# Recognition of an HPt domain-containing protein by an antibody Fv

The target is an HPt domain-containing protein from Pseudoalteromonas.

Target sequence (residues cited without a prefix): MEDMVIDEDALLGMKSLLGEHFNDTLDFCYNEFDRLNQELKQTINNDNESAIRHAHSLKSNATQFGALSLAEMAKNVEHSLNKGNLDEALTYAALLQTFIDKTKKEIDIWRINS

Starting Fv (heavy chain H: and light chain L:, each numbered sequentially): VH: QVQLVQSGAEVKKPGASVKVSCKASGYSLTQVINHWVRQAPGQGLEWIGEFDLQEDYKNYNEKFKSKATMTVDTSTNTAYMELSSLRSEDTAVYYCASFVDVAPWLPRAYWGQGTLVTVSS VL: DIQMTQSPSSLSASVGDRVTITCSASSSVDSLYWYQQKPGKAPKLLIYDASRLASGVPSRFSGSGSGTDYTFTISSLQPEDIATYYCQQYSNDGYTFGQGTKVEIK

In silico complex, binder last:
């Protein structure tokens, strides 16, 4: 339903930096999105510092590949955890997997059409 | 076209300051870890520091903490390194570099052409 | 501070020779890199993580080692390999270069 905001200039920048290894690295990044979200879910209720680090890493990885909507959602989780507002953080974190899945689809559309 | 283009050579007197620029093209400096390295004439490479904009993280070689200041202007996609209180032993070629470290099997490094800073009375 | 000692400081060899350079760290390092620097040019990354070839680097270059002792090899020296070679460590203390090894053709 909602389109993910994708920064195509960031994707082109990464493609230029990575050359022939861009697609394999992007696939690694997709797996990192899933891994970091899983680690965030495992820690969000019992290890606030680790949860903050996982949300931060998800935001950073998403930003590097132009996944702006995903990065914003991860930023919201990180910010809520830094404020000590766990209920707010859980609300945002519940959306992360949906944003990840849609982000992968939107970037794959860009890959095909580019 | 990935490219790092540095400012031209500088001649300075002892006690002065210099600011070396490094403009990136083809990517954003927010996508890389920015490094500065120097090489005195006829000598080896010496690491000055690194600057990760996404993490708001700077790490300087202890030798340079009171000498060098690294900044980045994201609006012009240009990295800067300022050297203060210049002495003759600061005479060197100064390099900027961009390190890409997004996957464990594929670090990449891109270097500027170098900027000669000469400090003489 | 981790110190990196390269050996030899210079060498002269013939085209086709096997060239070996060693790098010793004063204590264990996390990652080790090898760079090539040709006269008047910026360094070029050849080897990362001690033994892995950077993209586009010819297979005659190789690296090995772990902990404190590392080796860089050119299996068959070519004229274009005239350069100075540097090891570089990464650890919690930051980055440190070795002093370099100048490679020349006889």
């Amino acid at each position: 339903m909602e389109d993910m905001v994708i920064d195509e200039d960031a994707l082109l920048g990464m493609k230029s930096l990575l050359g022939e290894h861009f697609n394999d690295t992007l696939d690694f990044c997709y797996n990192e999105f899933d891994r970091l979200n899983q680690e965030l879910k495992q820690t969000i209720n019992n290890d606030n510092e680790s949860a903050i680090r996982h949300a931060h890493s998800l935001k950073s990885n998403a930003t590097q590949f132009g996944a702006l909507s995903l990065a914003e959602m991860a930023k919201n989780v990180e910010h809520s955890l830094n404020k000590g507002n766990l209920d707010e953080a859980l609300t945002y974190a519940a959306l992360l997997q949906t944003f990840i899945d849609k982000t992968k689809k939107e970037i794959d559309i860009w890959r095909i059409n580019s | 076209q990935v490219q790092l283009v540095q400012s031209g050579a500088e001649v300075k007197k002892p006690g002065a300051s210099v600011k070396v620029s490094c403009k990136a093209s083809g990517y954003s400096l927010t996508q890389v870890i920015n490094h500065w390295v120097r090489q005195a004439p006829g000598q080896g490479l010496e690491w000055i520091g690194e600057f990760d904009l996404q993490e708001d993280y700077k790490n300087y070689n202890e030798k340079f903490k009171s000498k060098a200041t690294m900044t980045v202007d994201t609006s012009t996609n240009t990295a800067y390194m300022e050297l203060s209180s210049l002495r003759s032993e600061d005479t060197a070629v100064y390099y900027c570099a961009s390190f890409v470290d997004v996957a464990p099997w594929l670090p990449r490094a891109y270097w500027g052409q170098g900027t000669l800073v000469t400090v003489s009375s | 501070d981790i110190q990196m000692t390269q050996s030899p400081s210079s060498l002269s060899a013939s085209v086709g020779d096997r060239v070996t350079i060693t790098c010793s760290a004063s204590s264990s390092v996390d990652s080790l890199y090898w760079y090539q620097q040709k006269p008047g040019k910026a360094p070029k990354l050849l080897i990362y993580d001690a033994s892995r070839l950077a993209s586009g680097v010819p297979s005659r270059f190789s690296g090995s080692g772990s902990g404190t002792d590392y080796t860089f090899t050119i299996s068959s020296l070519q004229p274009e390999d005239i350069a100075t070679y540097y090891c570089q460590q990464y650890s919690n203390d930051g980055y440190t270069f070795g002093q370099g090894t100048k490679v020349e053709i006889k």

All structures and binding outcomes here are computed predictions, untested by experiment.

## 1. Mutant H:Y27L/L:S55R

H:Tyr27 in CDR-H1 rests against Gly13 and Leu17, while L:Ser55 in CDR-L2 only grazes Glu20 and His21. Replacing both is predicted to weaken binding greatly. No reliable binding mode emerges, so lost aromatic packing cannot be distinguished from crowding by arginine. The starting design remains the current lead.

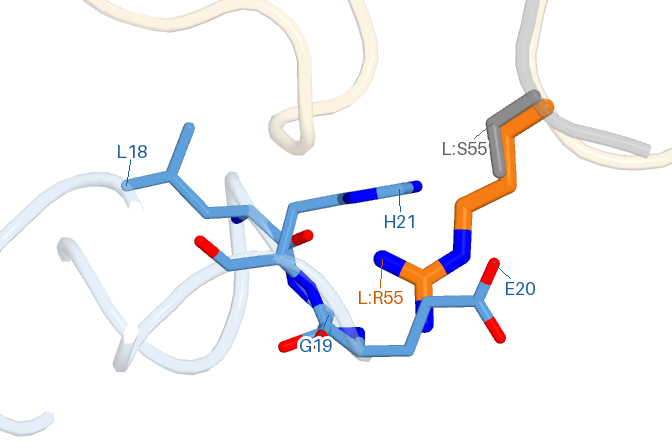
L:S55R overlaid on the earlier design's pose near Glu20 and His21, with the old side chain gray, the new one orange and target residues blue. Each close-up shows one of several predicted models, with close polar atoms joined by dashes; the text follows the consensus of the predictions, so the two can differ.

## 2. Mutant H:Q31L/L:G94R

H:Gln31 in CDR-H1 hydrogen-bonds to the Ala10 backbone and touches Met14; L:Gly94 in CDR-L3 has no lasting contact. The pair is predicted to weaken binding. Leucine meets Ala10, Gly13, Met14, Leu17 and Gln64, and its backbone bonds to Gln64, while arginine stays unengaged. Broader packing may not repay the lost Ala10 bond here.

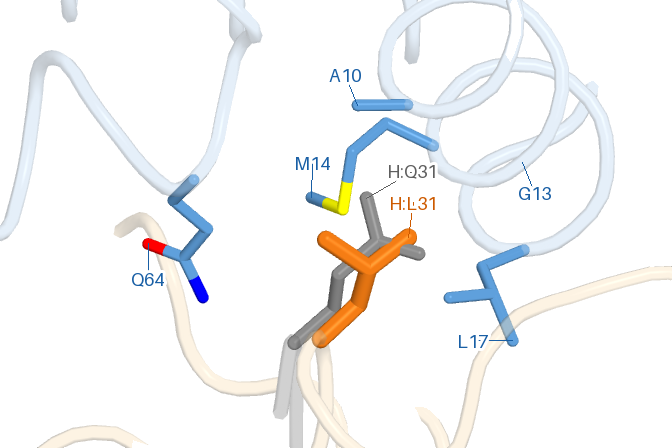
H:Q31L with Ala10, Gly13, Met14, Leu17 and Gln64.

## 3. Mutant H:Q31N/H:Q54H

H:Gln31 bonds to Ala10, and H:Gln54 in CDR-H2 bonds to the Ser60 backbone while touching Thr63. Predicted binding weakens sharply, and the complex cannot be modelled with confidence. Both replacements are polar, but a shorter amide or a rigid ring may misplace the hydrogen-bonding atoms.

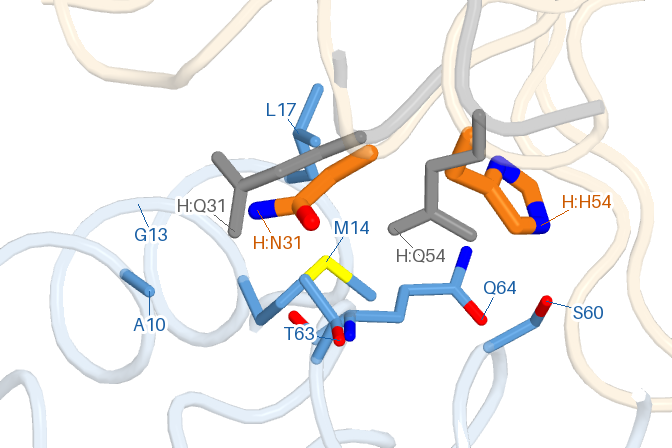
H:Q31N/H:Q54H with Ala10, Met14, Ser60, Thr63 and neighboring target residues.

## 4. Mutant H:L106Y/H:Y110F

In CDR-H3, H:Leu106 touches His21, and H:Tyr110 both lies against Leu17 and bonds to its backbone. These mutations leave predicted binding essentially unchanged. The new rings keep the same packing partners, the hydrogen bond disappears, and H:Ala103 gains Thr25. The H:Tyr110 hydroxyl seems dispensable, unless the other changes offset its loss. Neither mutation is kept.

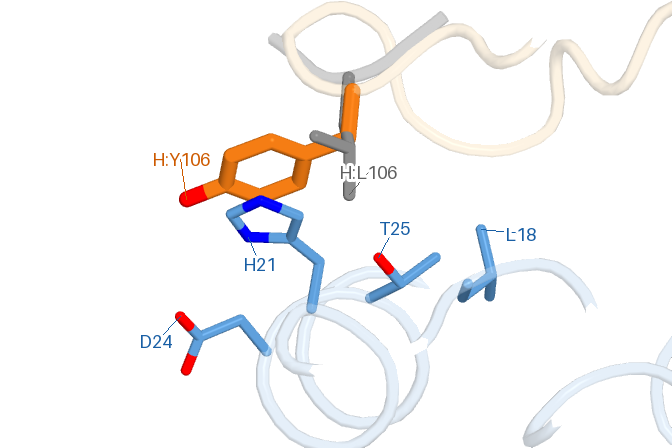
H:L106Y with Leu18, His21, Asp24 and Thr25.

## 5. Mutant H:Y27M/H:E55K

H:Tyr27 covers Gly13 and Leu17, while H:Glu55 in CDR-H2 hydrogen-bonds to His56 and Ser60. This combination is predicted to weaken binding severely and yields no trustworthy structure. Lysine reverses the charge and cannot accept hydrogen bonds as a carboxylate does. Methionine also lacks a flat face to lay over glycine, so either change could be responsible.

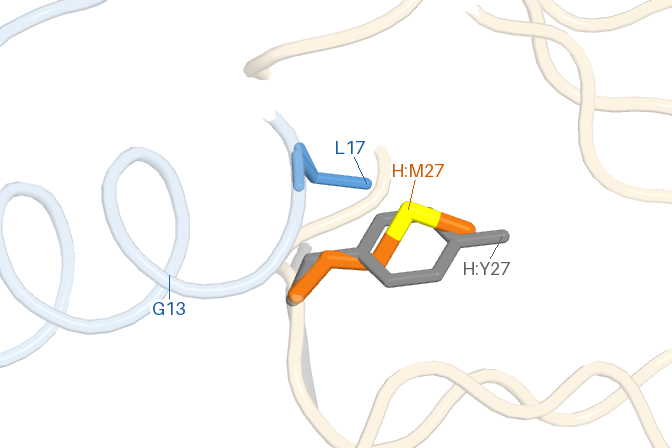
H:Y27M with Gly13 and Leu17.

## 6. Mutant H:Q31L/H:L106I

The residues replaced are H:Gln31, bonded to Ala10, and H:Leu106, beside His21. Weaker binding is predicted. H:Leu31 touches Ala10, Gly13, Met14 and Gln64 without hydrogen bonding, and H:Ile106 loses its hold on the target. H:Trp105 picks up Asp24 and Thr25, apparently too little compensation. The current lead stands.

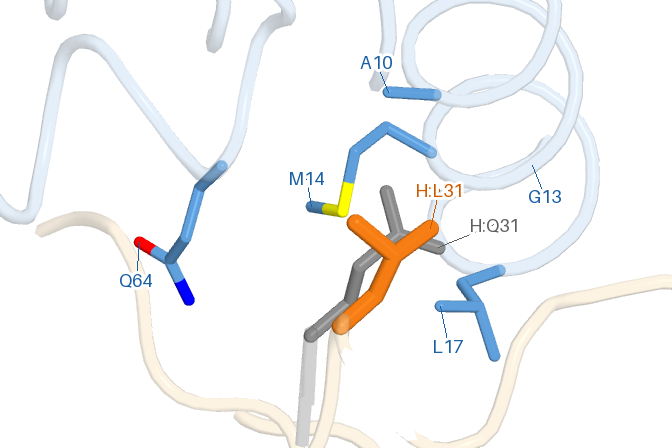
H:Q31L with Ala10, Gly13, Met14, Leu17 and Gln64.

## 7. Mutant H:V102W/H:R108I

In CDR-H3, H:Val102 sits among Met14, Leu18, Thr25, Gln64 and Phe65, whereas H:Arg108 only skims the stretch from Leu17 to His21. Together the mutations are predicted to strengthen binding, making this the current lead.

Tryptophan retains Met14, Thr25 and Gln64, and isoleucine settles against Leu18. H:Gln54 engages Ser60 and Gln64 more fully, while H:Leu106 leaves His21. A hydrocarbon plausibly suits Leu18 better than a charged group does, although the two contributions are not separated.

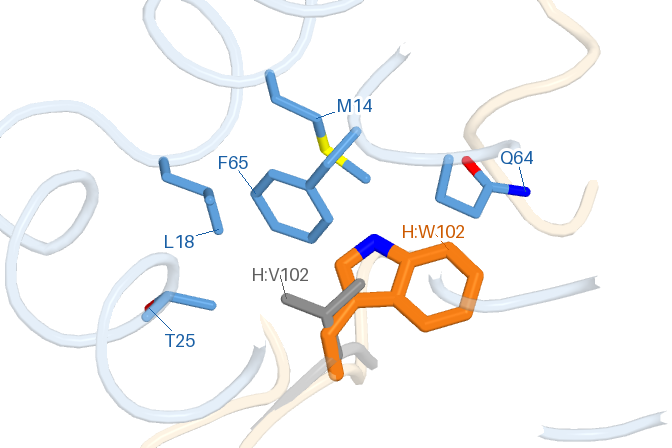
H:V102W with Met14, Leu18, Thr25, Gln64 and Phe65.

## 8. Mutant H:Q31L/H:W102V

In the current lead, H:Gln31 bonds to Ala10 and Gln64, and H:Trp102 contacts Met14, Thr25 and Gln64. The mutant is predicted to weaken binding. Valine regains Leu18 and Phe65, but H:Leu31 touches only Gln64, and H:Gln54 loses its bonds to Ser60 and Gln64. The thinner polar network may matter more than side-chain size at H:102.

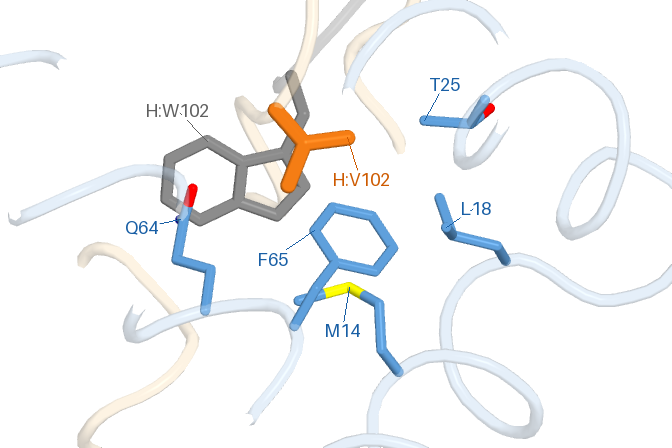
H:W102V with Met14, Leu18, Thr25, Gln64 and Phe65.

## 9. Mutant H:P104S/H:I108T

H:Pro104 in CDR-H3 lies against Phe28, and H:Ile108 against Leu18. With small polar residues at both sites, predicted binding weakens. Serine disengages, threonine merely brushes Leu17, and H:Trp105 loses His21 and its bond to Thr25. Although H:Trp102 gains Phe28 and H:Leu106 regains His21, the loop probably misses the nonpolar packing and proline's rigidity. The current lead is retained.

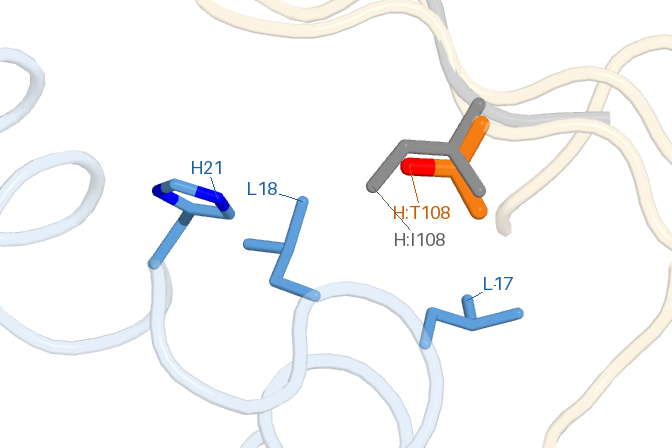
H:I108T with Leu17, Leu18 and His21.

## 10. Mutant H:E55G/H:Y110L

H:Glu55 bonds to His56 and Ser60, while H:Tyr110 holds Leu17. Their replacement is predicted to weaken binding drastically. Glycine scarcely reaches His56, and leucine makes no stable contact. H:Val32 also loses Leu17 and H:Gln54 its Ser60 bonds, though H:Trp102 gains Phe28 and a bond to Gln64. Two separate anchors appear to loosen together.

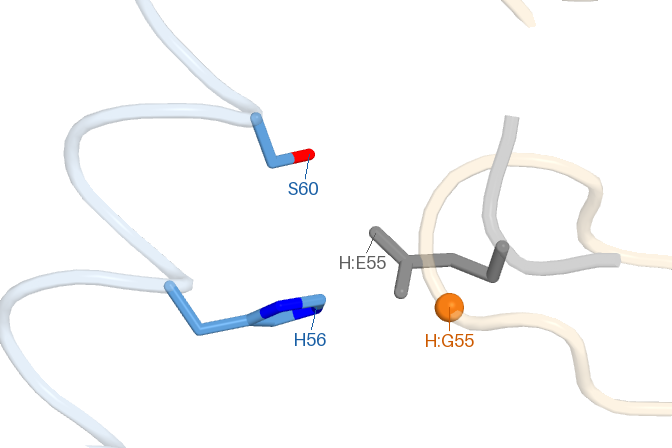
H:E55G with His56 and Ser60.

## 11. Mutant H:V32T/H:Q54N

H:Val32 in CDR-H1 contacts Leu17; H:Gln54 bonds to Ser60 and Gln64 and touches Thr63. Here the prediction is stronger binding, and the mutant becomes the current lead. Threonine, shaped much like valine, keeps Leu17. Asparagine retains a bond to Ser60 and contact with Gln64. The reduced contacts do not explain the gain, though a shorter side chain may cost less to immobilize.

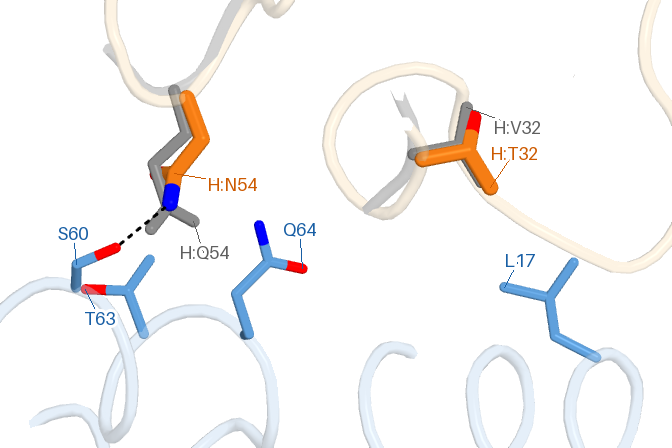
H:V32T/H:Q54N with Leu17, Ser60, Thr63 and Gln64.

## 12. Mutant H:Q31L/L:G94T

H:Gln31 now bonds to Ala10 and Gln64 and touches Gly13 and Met14; L:Gly94 remains unengaged. Predicted binding holds about level. Leucine contacts Ala10, Gly13, Met14, Leu17 and Gln64, and threonine finds no steady partner. Packing may balance the lost hydrogen bonds in this background, but no mutant containing H:Leu31 has improved on its parent. The current lead stays.

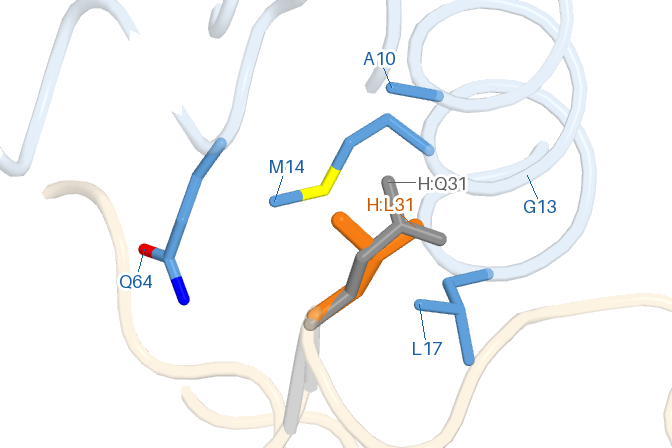
H:Q31L with Ala10, Gly13, Met14, Leu17 and Gln64.

## 13. Mutant H:V100I/H:I108L

H:Val100 in CDR-H3 touches Leu17 and Leu18, and H:Ile108 touches Leu18. The substitutions are predicted to weaken binding greatly. Those contacts all persist, H:Leu108 adds His21, and H:Trp102 loses Cys29, which hardly accounts for so large a drop. Packing around Leu18 may be sensitive to volume and branching. Both mutations are discarded.

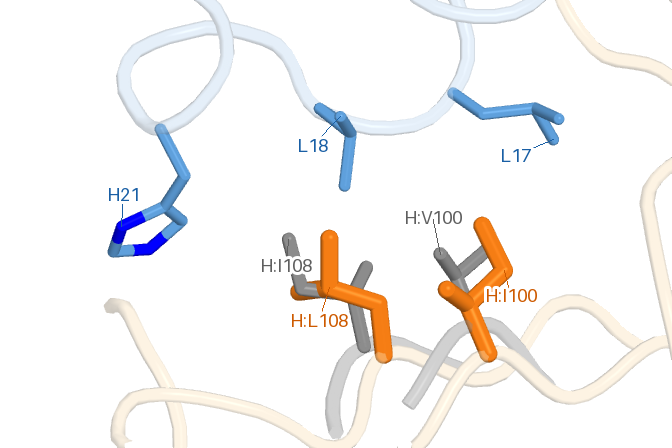
H:V100I/H:I108L with Leu17, Leu18 and His21.

## 14. Mutant H:W102A/L:G94T

H:Trp102 reaches Met14, Thr25, Cys29, Asn61, Gln64 and Phe65, while L:Gly94 has no persistent partner. This pair is predicted to strengthen binding and becomes the current lead.

Alanine keeps only Phe65. H:Ala103 gains Thr25, H:Glu55 packs against His56, and a backbone bond to Gln64 passes from H:Thr30 to H:Gln31. Less bulk may let neighboring residues seat better. L:Thr94 stays off the target, so alanine is the likelier cause, though it is never tested alone.

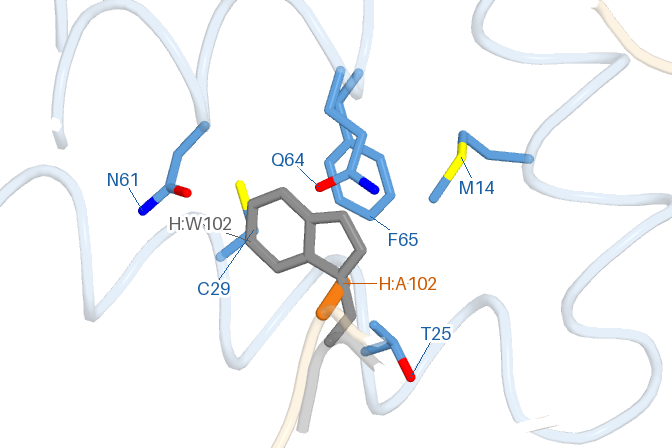
H:W102A with Met14, Thr25, Cys29, Asn61, Gln64 and Phe65.

## 15. Mutant H:T32S/H:P104H

H:Thr32 contacts Leu17, and H:Pro104 contacts Phe28. Changing both is predicted to weaken binding markedly, with no dependable arrangement of the complex. Serine lacks threonine's methyl group, and histidine removes proline's backbone constraint; either could disturb the fit. Neither is carried forward.

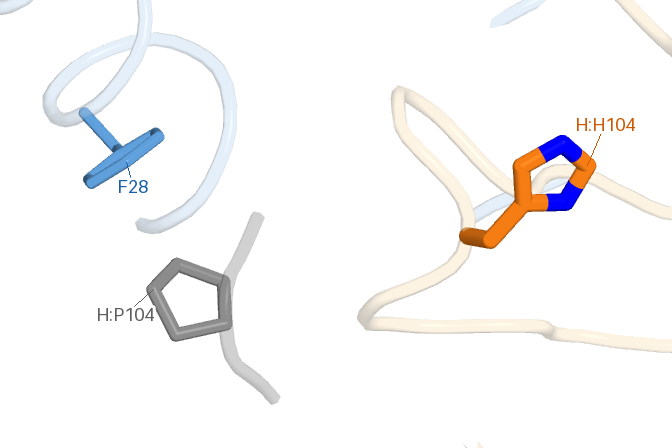
H:P104H overlaid on the earlier design's pose near Phe28.

## What the target asks of a binder

Mutant 14 is the best design overall. It differs from the start by H:V32T/H:Q54N/H:V102A/H:R108I/L:G94T, has a confidently modelled interface, and is predicted to bind far more strongly.

Final sequence: VH: QVQLVQSGAEVKKPGASVKVSCKASGYSLTQTINHWVRQAPGQGLEWIGEFDLNEDYKNYNEKFKSKATMTVDTSTNTAYMELSSLRSEDTAVYYCASFVDAAPWLPIAYWGQGTLVTVSS VL: DIQMTQSPSSLSASVGDRVTITCSASSSVDSLYWYQQKPGKAPKLLIYDASRLASGVPSRFSGSGSGTDYTFTISSLQPEDIATYYCQQYSNDTYTFGQGTKVEIK

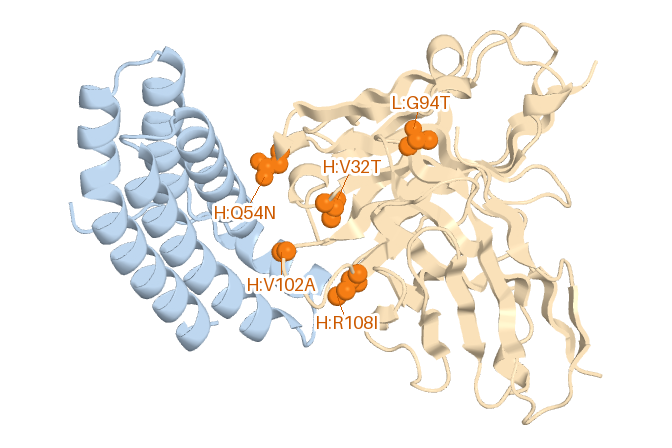
The final complex, with the target pale blue, the binder pale orange and side chains that differ from the start as orange spheres.

The predictions favor close, largely nonpolar packing around the helical residues Met14, Leu17 and Leu18. Aromatic rings at H:27 and H:110 meet Leu17, as does threonine at H:32, while H:Val100 and H:Ile108 cover Leu18. Further along CDR-H3, H:Ala103, H:Pro104 and H:Trp105 gather around Phe28, with the tryptophan also bonding to Thr25. At H:102, alanine against Phe65 suffices, although tryptophan is accommodated.

The favored polar contacts are an amide at H:31 for the Ala10 backbone, a short amide at H:54 for Ser60, and a carboxylate at H:55 for His56 and Ser60. The light chain adds a bond from L:Ser55 to His21.

Because every mutant carries paired changes, the cautions are provisional. The predictions disfavor removing the rings at H:27 or H:110, the acid at H:55 or the proline at H:104, and reshaping H:Val100 and H:Ile108 together. They reward fit rather than simply more contact.